# Designing a minibinder for a DUF503 domain-containing protein from Kitasatospora

Target sequence: MNARYVVAVQLTGPPARDRNPHPATVVDLLWAHATTADRLDHVRAPALVTADELELVVLLRAESASDAARTAEGLFSRATRSPALSGWHTAALSVLPLATLDS

Starting minibinder: DLLRVILRVPSPDASSPRPILLRLVVEPDPADPDRVRPVSVSNLEGPLSPAERAAAERFLAEHAPRILDEAARHRRRHIASGESRDTFQFRAA

The predicted pose of the binder on its target:
């Protein structure tokens, strides 16, 4: 039985200001790297926390919080290998207990 | 009104297995609100080589009717639900 999970993800990148990806491109790259098995429902547009940090929220269905975290880690690992996100990597990932907040 | 359709096109270069990642932007067709029409196509990861462009054009030509049908259905589904979903991945398989 799959439940809906909200996963907060922080990406860290190089401090160079001209390397900040456009928020829509980050969303599109996550969708481009998503498989049907990821059960990705939604991606909120990223916000810069600092000059080298992006905060994202994804909603996906999974059998458990551990499965949701594992799925999100795999998705972001694949997406950050894109040349468009060169130098960016996952710094933190948290599964939130709340239902979807972006509806 | 705009929907971004994400396409994964197989690379024409066997030594480079990474797919071509495209963004197709569509809008409601003014002549038929149940349909969509293309606005633009761009590469998510920079400019395409001539071989990559040819592969992308062939993919679009082959799948265009299905891409537009699925995009139109996606818009109708999410308008009816009141949810704002502005991105959708098309899968050829």
């Amino acid at each position: 039985m799959n439940a809906r999970y909200v996963v907060a993800v922080q990406l860290t990148g190089p401090p160079a200001r001209d390397r900040n990806p456009h928020p829509a491109t980050v969303v599109d790259l996550l969708w481009a790297h998503a498989t049907t098995a990821d059960r990705l429902d939604h991606v909120r547009a990223p916000a810069l926390v600092t000059a080298d940090e992006l905060e994202l929220v994804v909603l996906l269905r999974a059998e458990s919080a551990s499965d949701a975290a594992r799925t999100a880690e795999g998705l972001f690992s694949r997406a950050t290998r894109s040349p468009a996100l060169s130098g960016w990597h996952t710094a933190a990932l948290s599964v939130l207990p709340l239902a979807t907040l972006d509806s | 009104d705009l929907l971004r359709v994400i396409l994964r096109v197989p690379s024409p270069d066997a030594s480079s297995p990474r797919p071509i990642l495209l963004r197709l932007v569509v809008e409601p067709d003014p002549a038929d609100p149940d349909r969509v029409r293309p606005v633009s196509v761009s590469n998510l990861e920079g400019p395409l080589s001539p071989a990559e462009r040819a592969a992308a054009e062939r993919f679009l030509a082959e799948h265009a009717p299905r891409i537009l049908d699925e995009a139109a259905r996606h818009r109708r589904r999410h308008i009816a639900s009141g949810e704002s979903r502005d991105t959708f991945q098309f899968r050829a398989a």

All structures and outcomes here are a model's predictions, and none has been measured in the lab.

## Strands 1 and 4

The first variant is V9M, at a valine in the binder's strand 1 that makes no steady contact with the target. It scores above the starting design and becomes the running best. Methionine makes no steady contact either, so the interface does not explain the predicted gain.

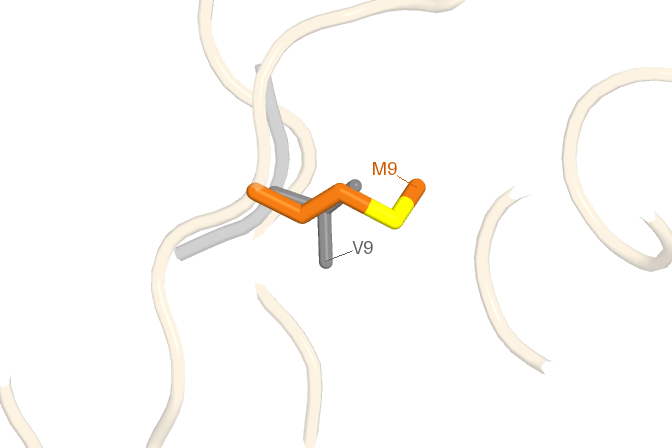
V9M, with no target residue near enough to draw; close-ups show the old side chain in gray, the new one in orange and target residues in blue. Each close-up shows one of several predicted models, with close polar atoms joined by dashes; the text counts only contacts that most of the models share.

Q89Y replaces a strand 4 glutamine that rests against target W31 and hydrogen-bonds to the backbone of W31 and A34. The variant is predicted to bind more weakly and is dropped. Tyrosine still meets W31, but the hydrogen bonds disappear, as does binder I6's contact with W31. A slim, neutral amide probably fits this stretch of backbone better than a rigid ring.

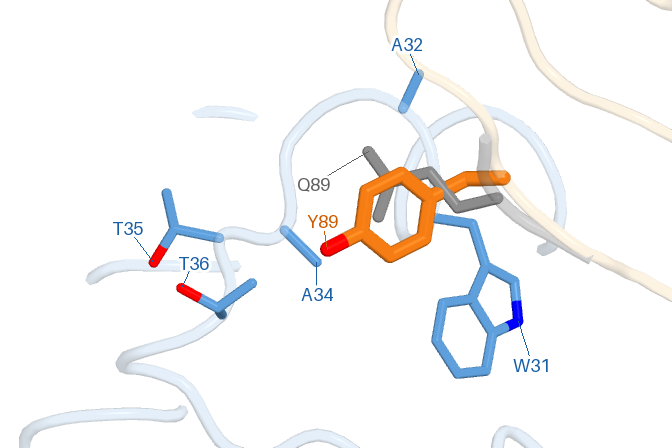
Q89Y beside target W31, A32, A34, T35 and T36.

S84L+T87A changes a loop serine that grazes target H42 and a strand 4 threonine that hydrogen-bonds to target D28 and leans on W31. The result is a predicted gain, and both replacements enter the running best. L84 still only grazes H42, A87 just brushes D28 and W31, and binder L21 loses contact with target H33. These contacts do not explain the gain, and neither replacement can be credited alone, but the threonine's hydrogen bond appears dispensable.

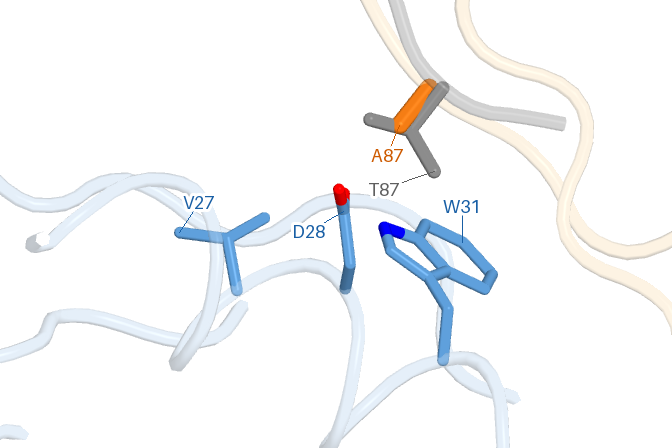
T87A beside target V27, D28 and W31.

## The loop at positions 44 and 45

E45D shortens a binder glutamate that hydrogen-bonds to target S82. It scores far below the running best and is discarded. Aspartate keeps the bond and adds contact with target P83, so the contacts give no clear reason. Reaching S82 with a shorter side chain may strain the loop.

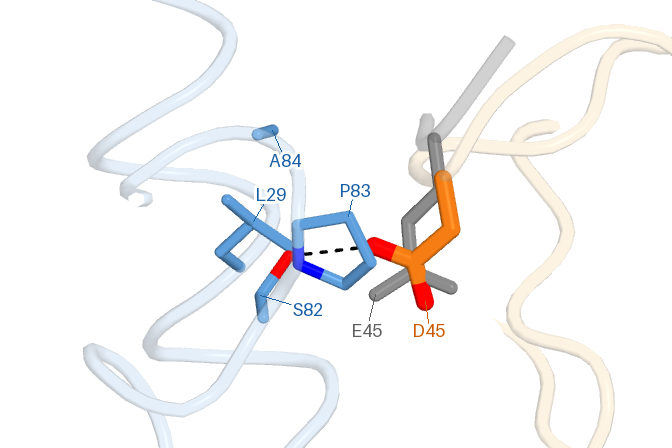
E45D beside target L29, S82, P83 and A84.

L44R+R91S alters two binder loop residues. L44 lies against D28 and L29 on a target helix, while R91 hydrogen-bonds to the backbone of target A34 and touches T35 and T36. The predicted loss is large, and neither replacement is kept. The model cannot place this binder with confidence. Putting a charge against L29 and cutting short the reach to A34 could each contribute.

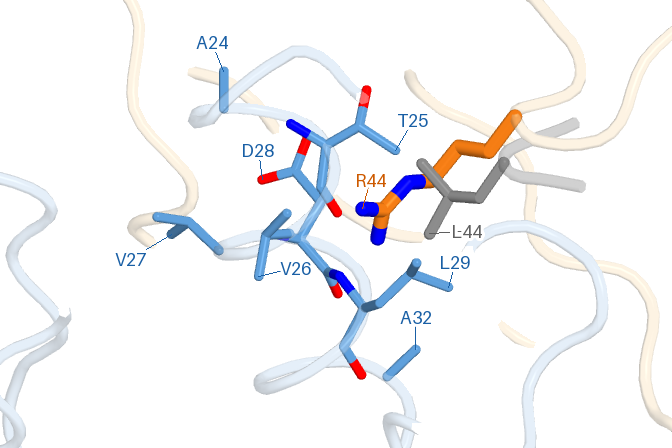
L44R, laid onto the earlier design's pose, with target A24 through L29 and A32.

L44F changes only the leucine lying on target D28 and L29. This variant is expected to be a much weaker binder and is set aside. Again no reliable pose emerges. Since phenylalanine is also hydrophobic, the site seems to depend on leucine's size and branched shape.

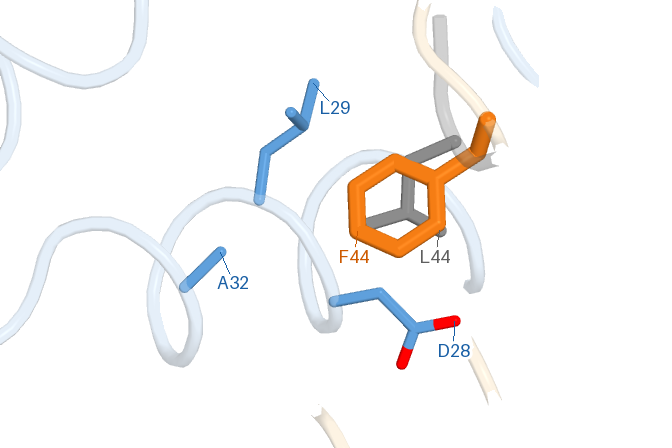
L44F beside target D28, L29 and A32.

## The central strands and the surrounding scaffold

M9F+R18S+L84S+Q89R combines four replacements. M9 has no lasting target contact, R18 and L84 skim target P83 and H42 respectively, and Q89 touches W31 while hydrogen-bonding, in this prediction, to the backbone of W31 and A32. The variant is a far poorer predicted binder, so the running best stands. F9 and S18 make no steady contact, and S84 still skims H42. R89 bonds to the backbone of W31, A32 and A34 and lies against W31 and A32. That richer network does not account for the loss, which cannot be assigned to one replacement.

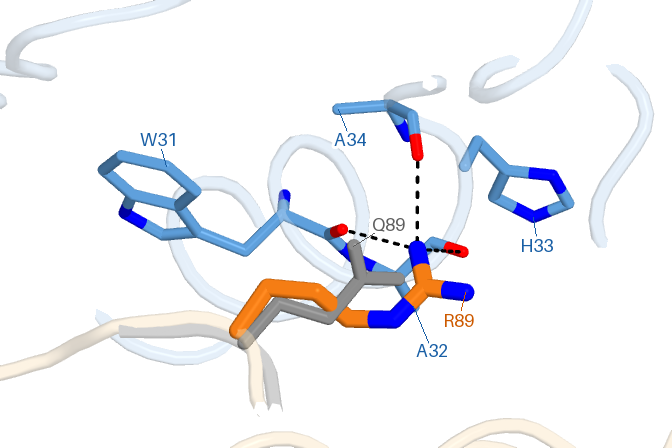
Q89R beside target W31, A32, H33 and A34.

A14G+A64R+R75Y+R77E changes a loop residue and three positions in the binder's helix, none in steady contact with the target. The variant is predicted to bind more tightly, and all four replacements pass into the running best. The new residues also stay off the interface. An effect on the binder's own fold or charge distribution is possible, but the contacts offer no explanation.

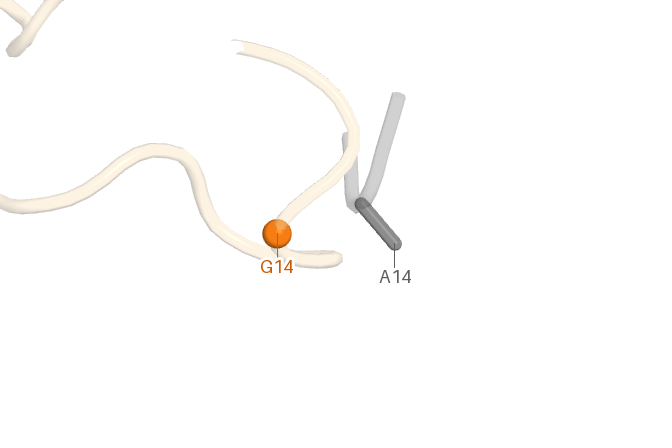
A14G, with no target residue near enough to draw.

R8Y+R23P replaces two binder arginines. R8, in strand 1, hydrogen-bonds to the backbone of target A32, and R23, in strand 2, hydrogen-bonds to T25 and forms a salt bridge with D28. The pair scores far below the running best and is dropped. No dependable pose is found. Proline cannot form the salt bridge and tends to disrupt strands, though the loss of R8 may matter too.

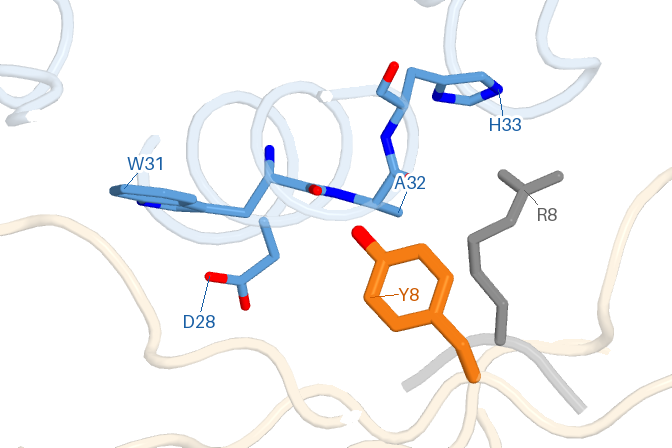
R8Y, laid onto the earlier design's pose, with target D28, W31, A32 and H33.

A92P falls near the binder's C-terminus, where alanine has no steady target contact. It scores about level with the running best and is not adopted. Proline makes no contact either, and this loop position apparently tolerates its rigidity.

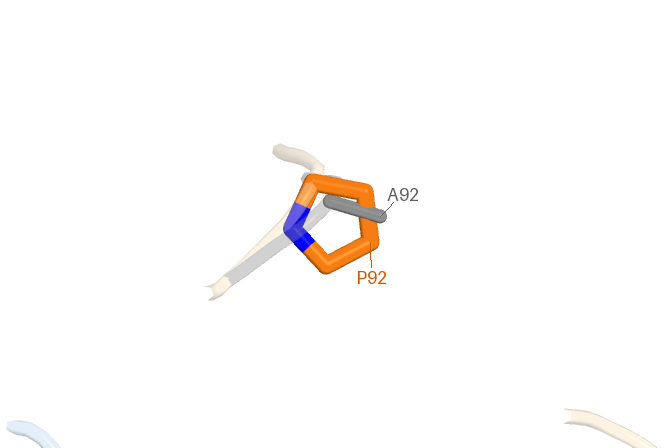
A92P, with no target residue near enough to draw.

P47E replaces a binder loop proline that also stays clear of the target. Predicted binding is essentially unchanged, and the proline stays. The glutamate finds no target partner, which probably explains why its charge matters so little.

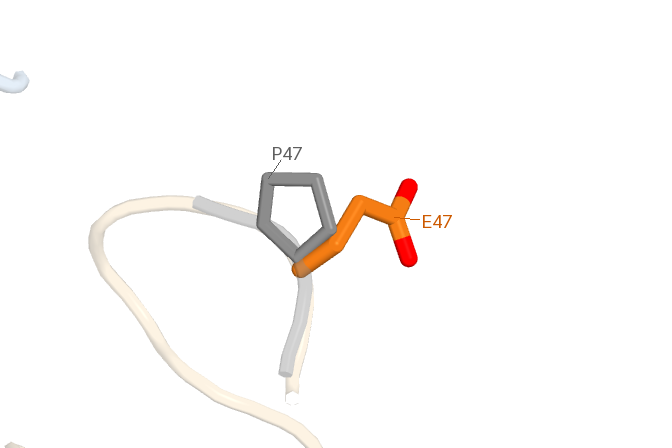
P47E, with no target residue near enough to draw.

## Along the target's helix, from D28 to A34

L44T+L84N+Q89V+R91V changes the leucine on target D28 and L29, the leucine grazing H42, the glutamine bonded to the W31 and A34 backbone, and the arginine that bonds to A34 and touches T35. A large predicted loss follows, and nothing is carried forward. The binder's placement becomes uncertain. Valine side chains cannot donate hydrogen bonds, and threonine probably covers L29 poorly, but these effects cannot be separated.

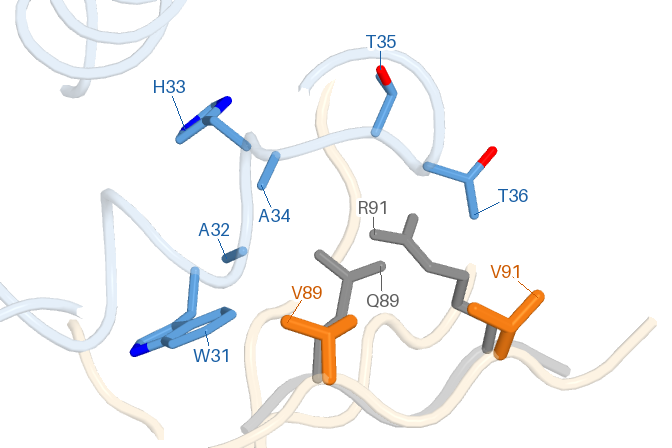
Q89V and R91V beside target W31 through T36.

Q89K puts lysine in place of the glutamine that touches target W31 and bonds to the W31 and A34 backbone. It is a poorer predicted binder and is not kept. Lysine lies against W31 and A32 and bonds to the backbone of A32 and A34. Hydrogen bonding alone therefore seems insufficient, and glutamine's particular geometry or lack of charge may be what counts.

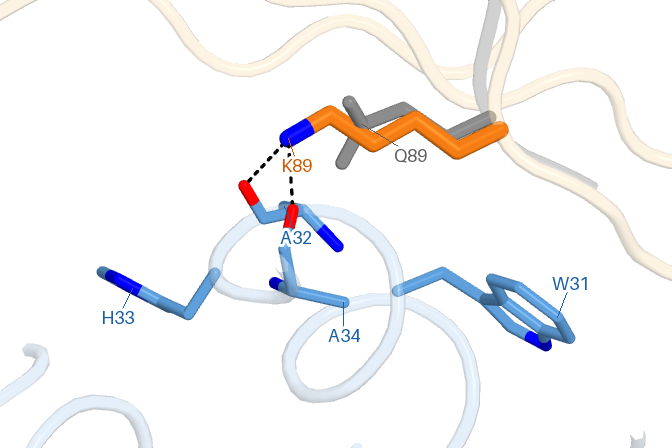
Q89K beside target W31, A32, H33 and A34.

L44Y returns to the binder leucine resting on target D28 and L29. The variant is predicted to bind far more weakly, so leucine remains. As with every other replacement here, the model finds no convincing pose, which again suggests a close fit to leucine's shape.

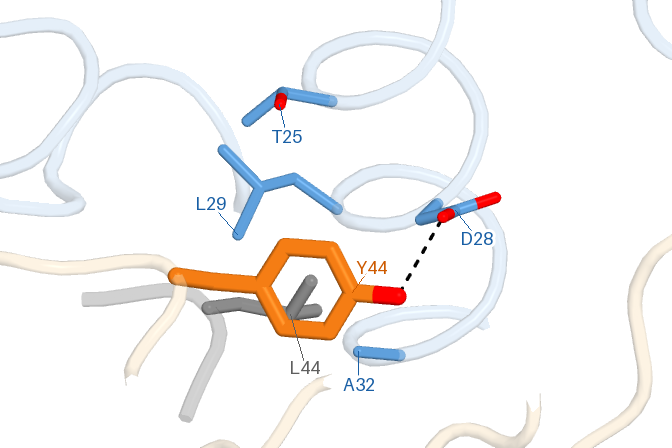
L44Y beside target T25, D28, L29 and A32.

L21M replaces a strand 2 leucine that sits against target A32. It scores well below the running best, a large loss, and is discarded. Methionine keeps the A32 contact and also reaches H33, so lost contact is not the explanation. A compact, branched side chain may seat against the small alanine better than a long, flexible one.

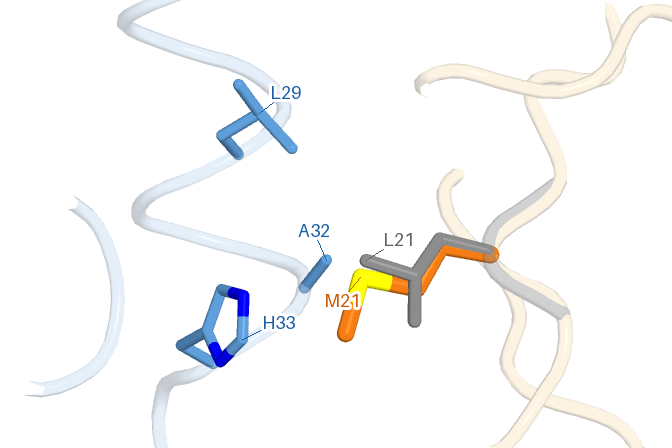
L21M beside target L29, A32 and H33.

S16L+Q89D pairs a loop serine lacking steady target contact with the glutamine bonded to the backbone of target W31 and A34. The variant is expected to be a far weaker binder and is dropped. L16 stays off the target, and D89 only brushes W31. Binder I6 loses W31 and R85 loses D41 and H42, although R8 gains contacts with W31 and A32, and L84 with H42. Aspartate is short and cannot donate hydrogen bonds to backbone carbonyls, making it the likelier cause, though it is not tested alone.

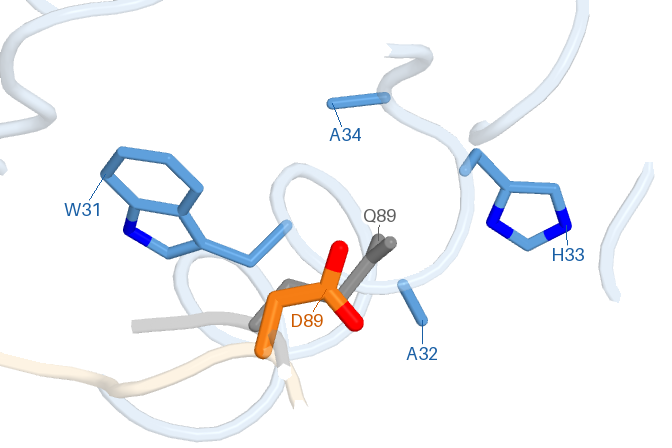
Q89D beside target W31, A32, H33 and A34.

## The binder loops at positions 18 and 85

In R18S+V41F+S81D+Q89R, binder R18 starts out skimming target R81, S82 and P83, binder V41 and S81 have no steady contact, and Q89 holds the W31 and A34 backbone. The combination scores far below the running best and is set aside. S18, F41 and D81 make no steady contact, R89 forms the same network as before, and binder R23 loses its bond to target T25. Both variants containing R18S+Q89R show large predicted losses, but neither isolates a cause.

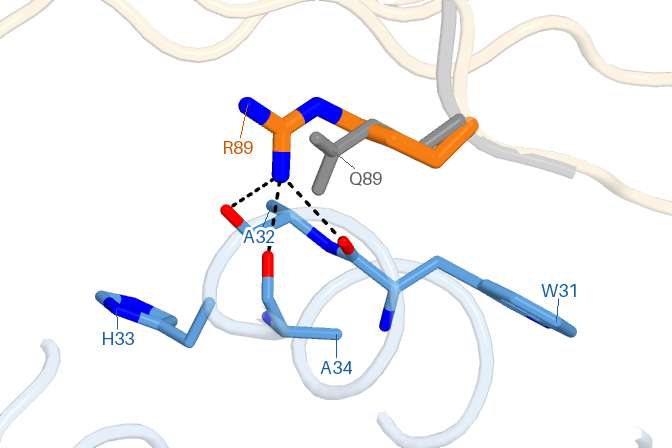
Q89R beside target W31, A32, H33 and A34.

R18W+R85Q replaces the arginine skimming target R81 to P83 and another that bonds to the backbone of target D41, rests on H42 and sits near the like charge of target R4. The predicted loss is large, and neither replacement is kept. W18 makes no steady contact, while binder L21 gains one with target H33. Q85 keeps H42 and removes the charge repulsion but loses the D41 bond. That bond may outweigh the repulsion, though R18W could also be responsible.

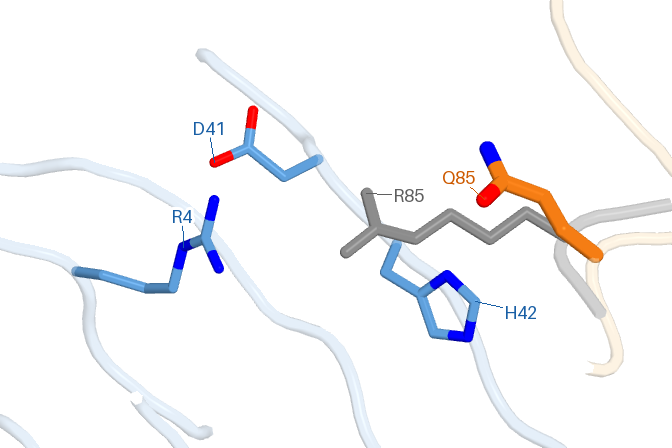
R85Q beside target R4, D41 and H42.

## What this target wants from a binder

The best design overall carries V9M+A14G+A64R+R75Y+R77E+S84L+T87A. It scores far above the starting design, and its interface is predicted with confidence.

Final sequence: DLLRVILRMPSPDGSSPRPILLRLVVEPDPADPDRVRPVSVSNLEGPLSPAERAAAERFLAEHRPRILDEAARHYREHIASGELRDAFQFRAA

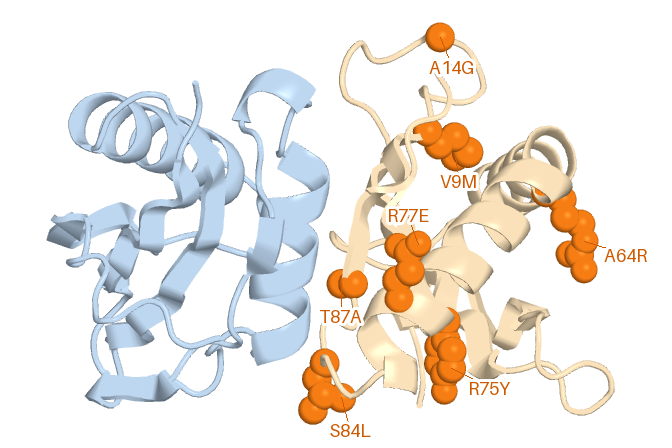
The final complex, with the target in pale blue, the binder in pale orange and side chains that differ from the start as orange spheres.

The predictions favor a binder built around the target helix bearing D28, L29, W31 and A32. Binder R4 and R23 supply positive charges for D28, and R23 also bonds to T25. Branched aliphatic side chains cover the helix: I6 on D28, W31 and A32, L21 on A32, and L44 on D28 and L29. Long hydrogen-bond donors hold the target's backbone, with R8 at A32, Q89 at W31 and A34, R91 at A34 and R85 at D41. Binder E45 reaches target S82.

Single replacements give the firmest evidence, and they favor leucine at binder positions 21 and 44, glutamate at 45 and neutral glutamine at 89. The arginines at 8, 18, 23, 85 and 91 are changed only in combinations, so the case for each is less certain, and R4 and I6 are untested.

The predictions argue against aromatic rings at 44 or 89, lysine at 89, methionine at 21 and a shorter acid at 45, even where a replacement adds contacts. Every predicted gain leaves the main contact residues in place and comes from changes at the edge of the interface or away from it.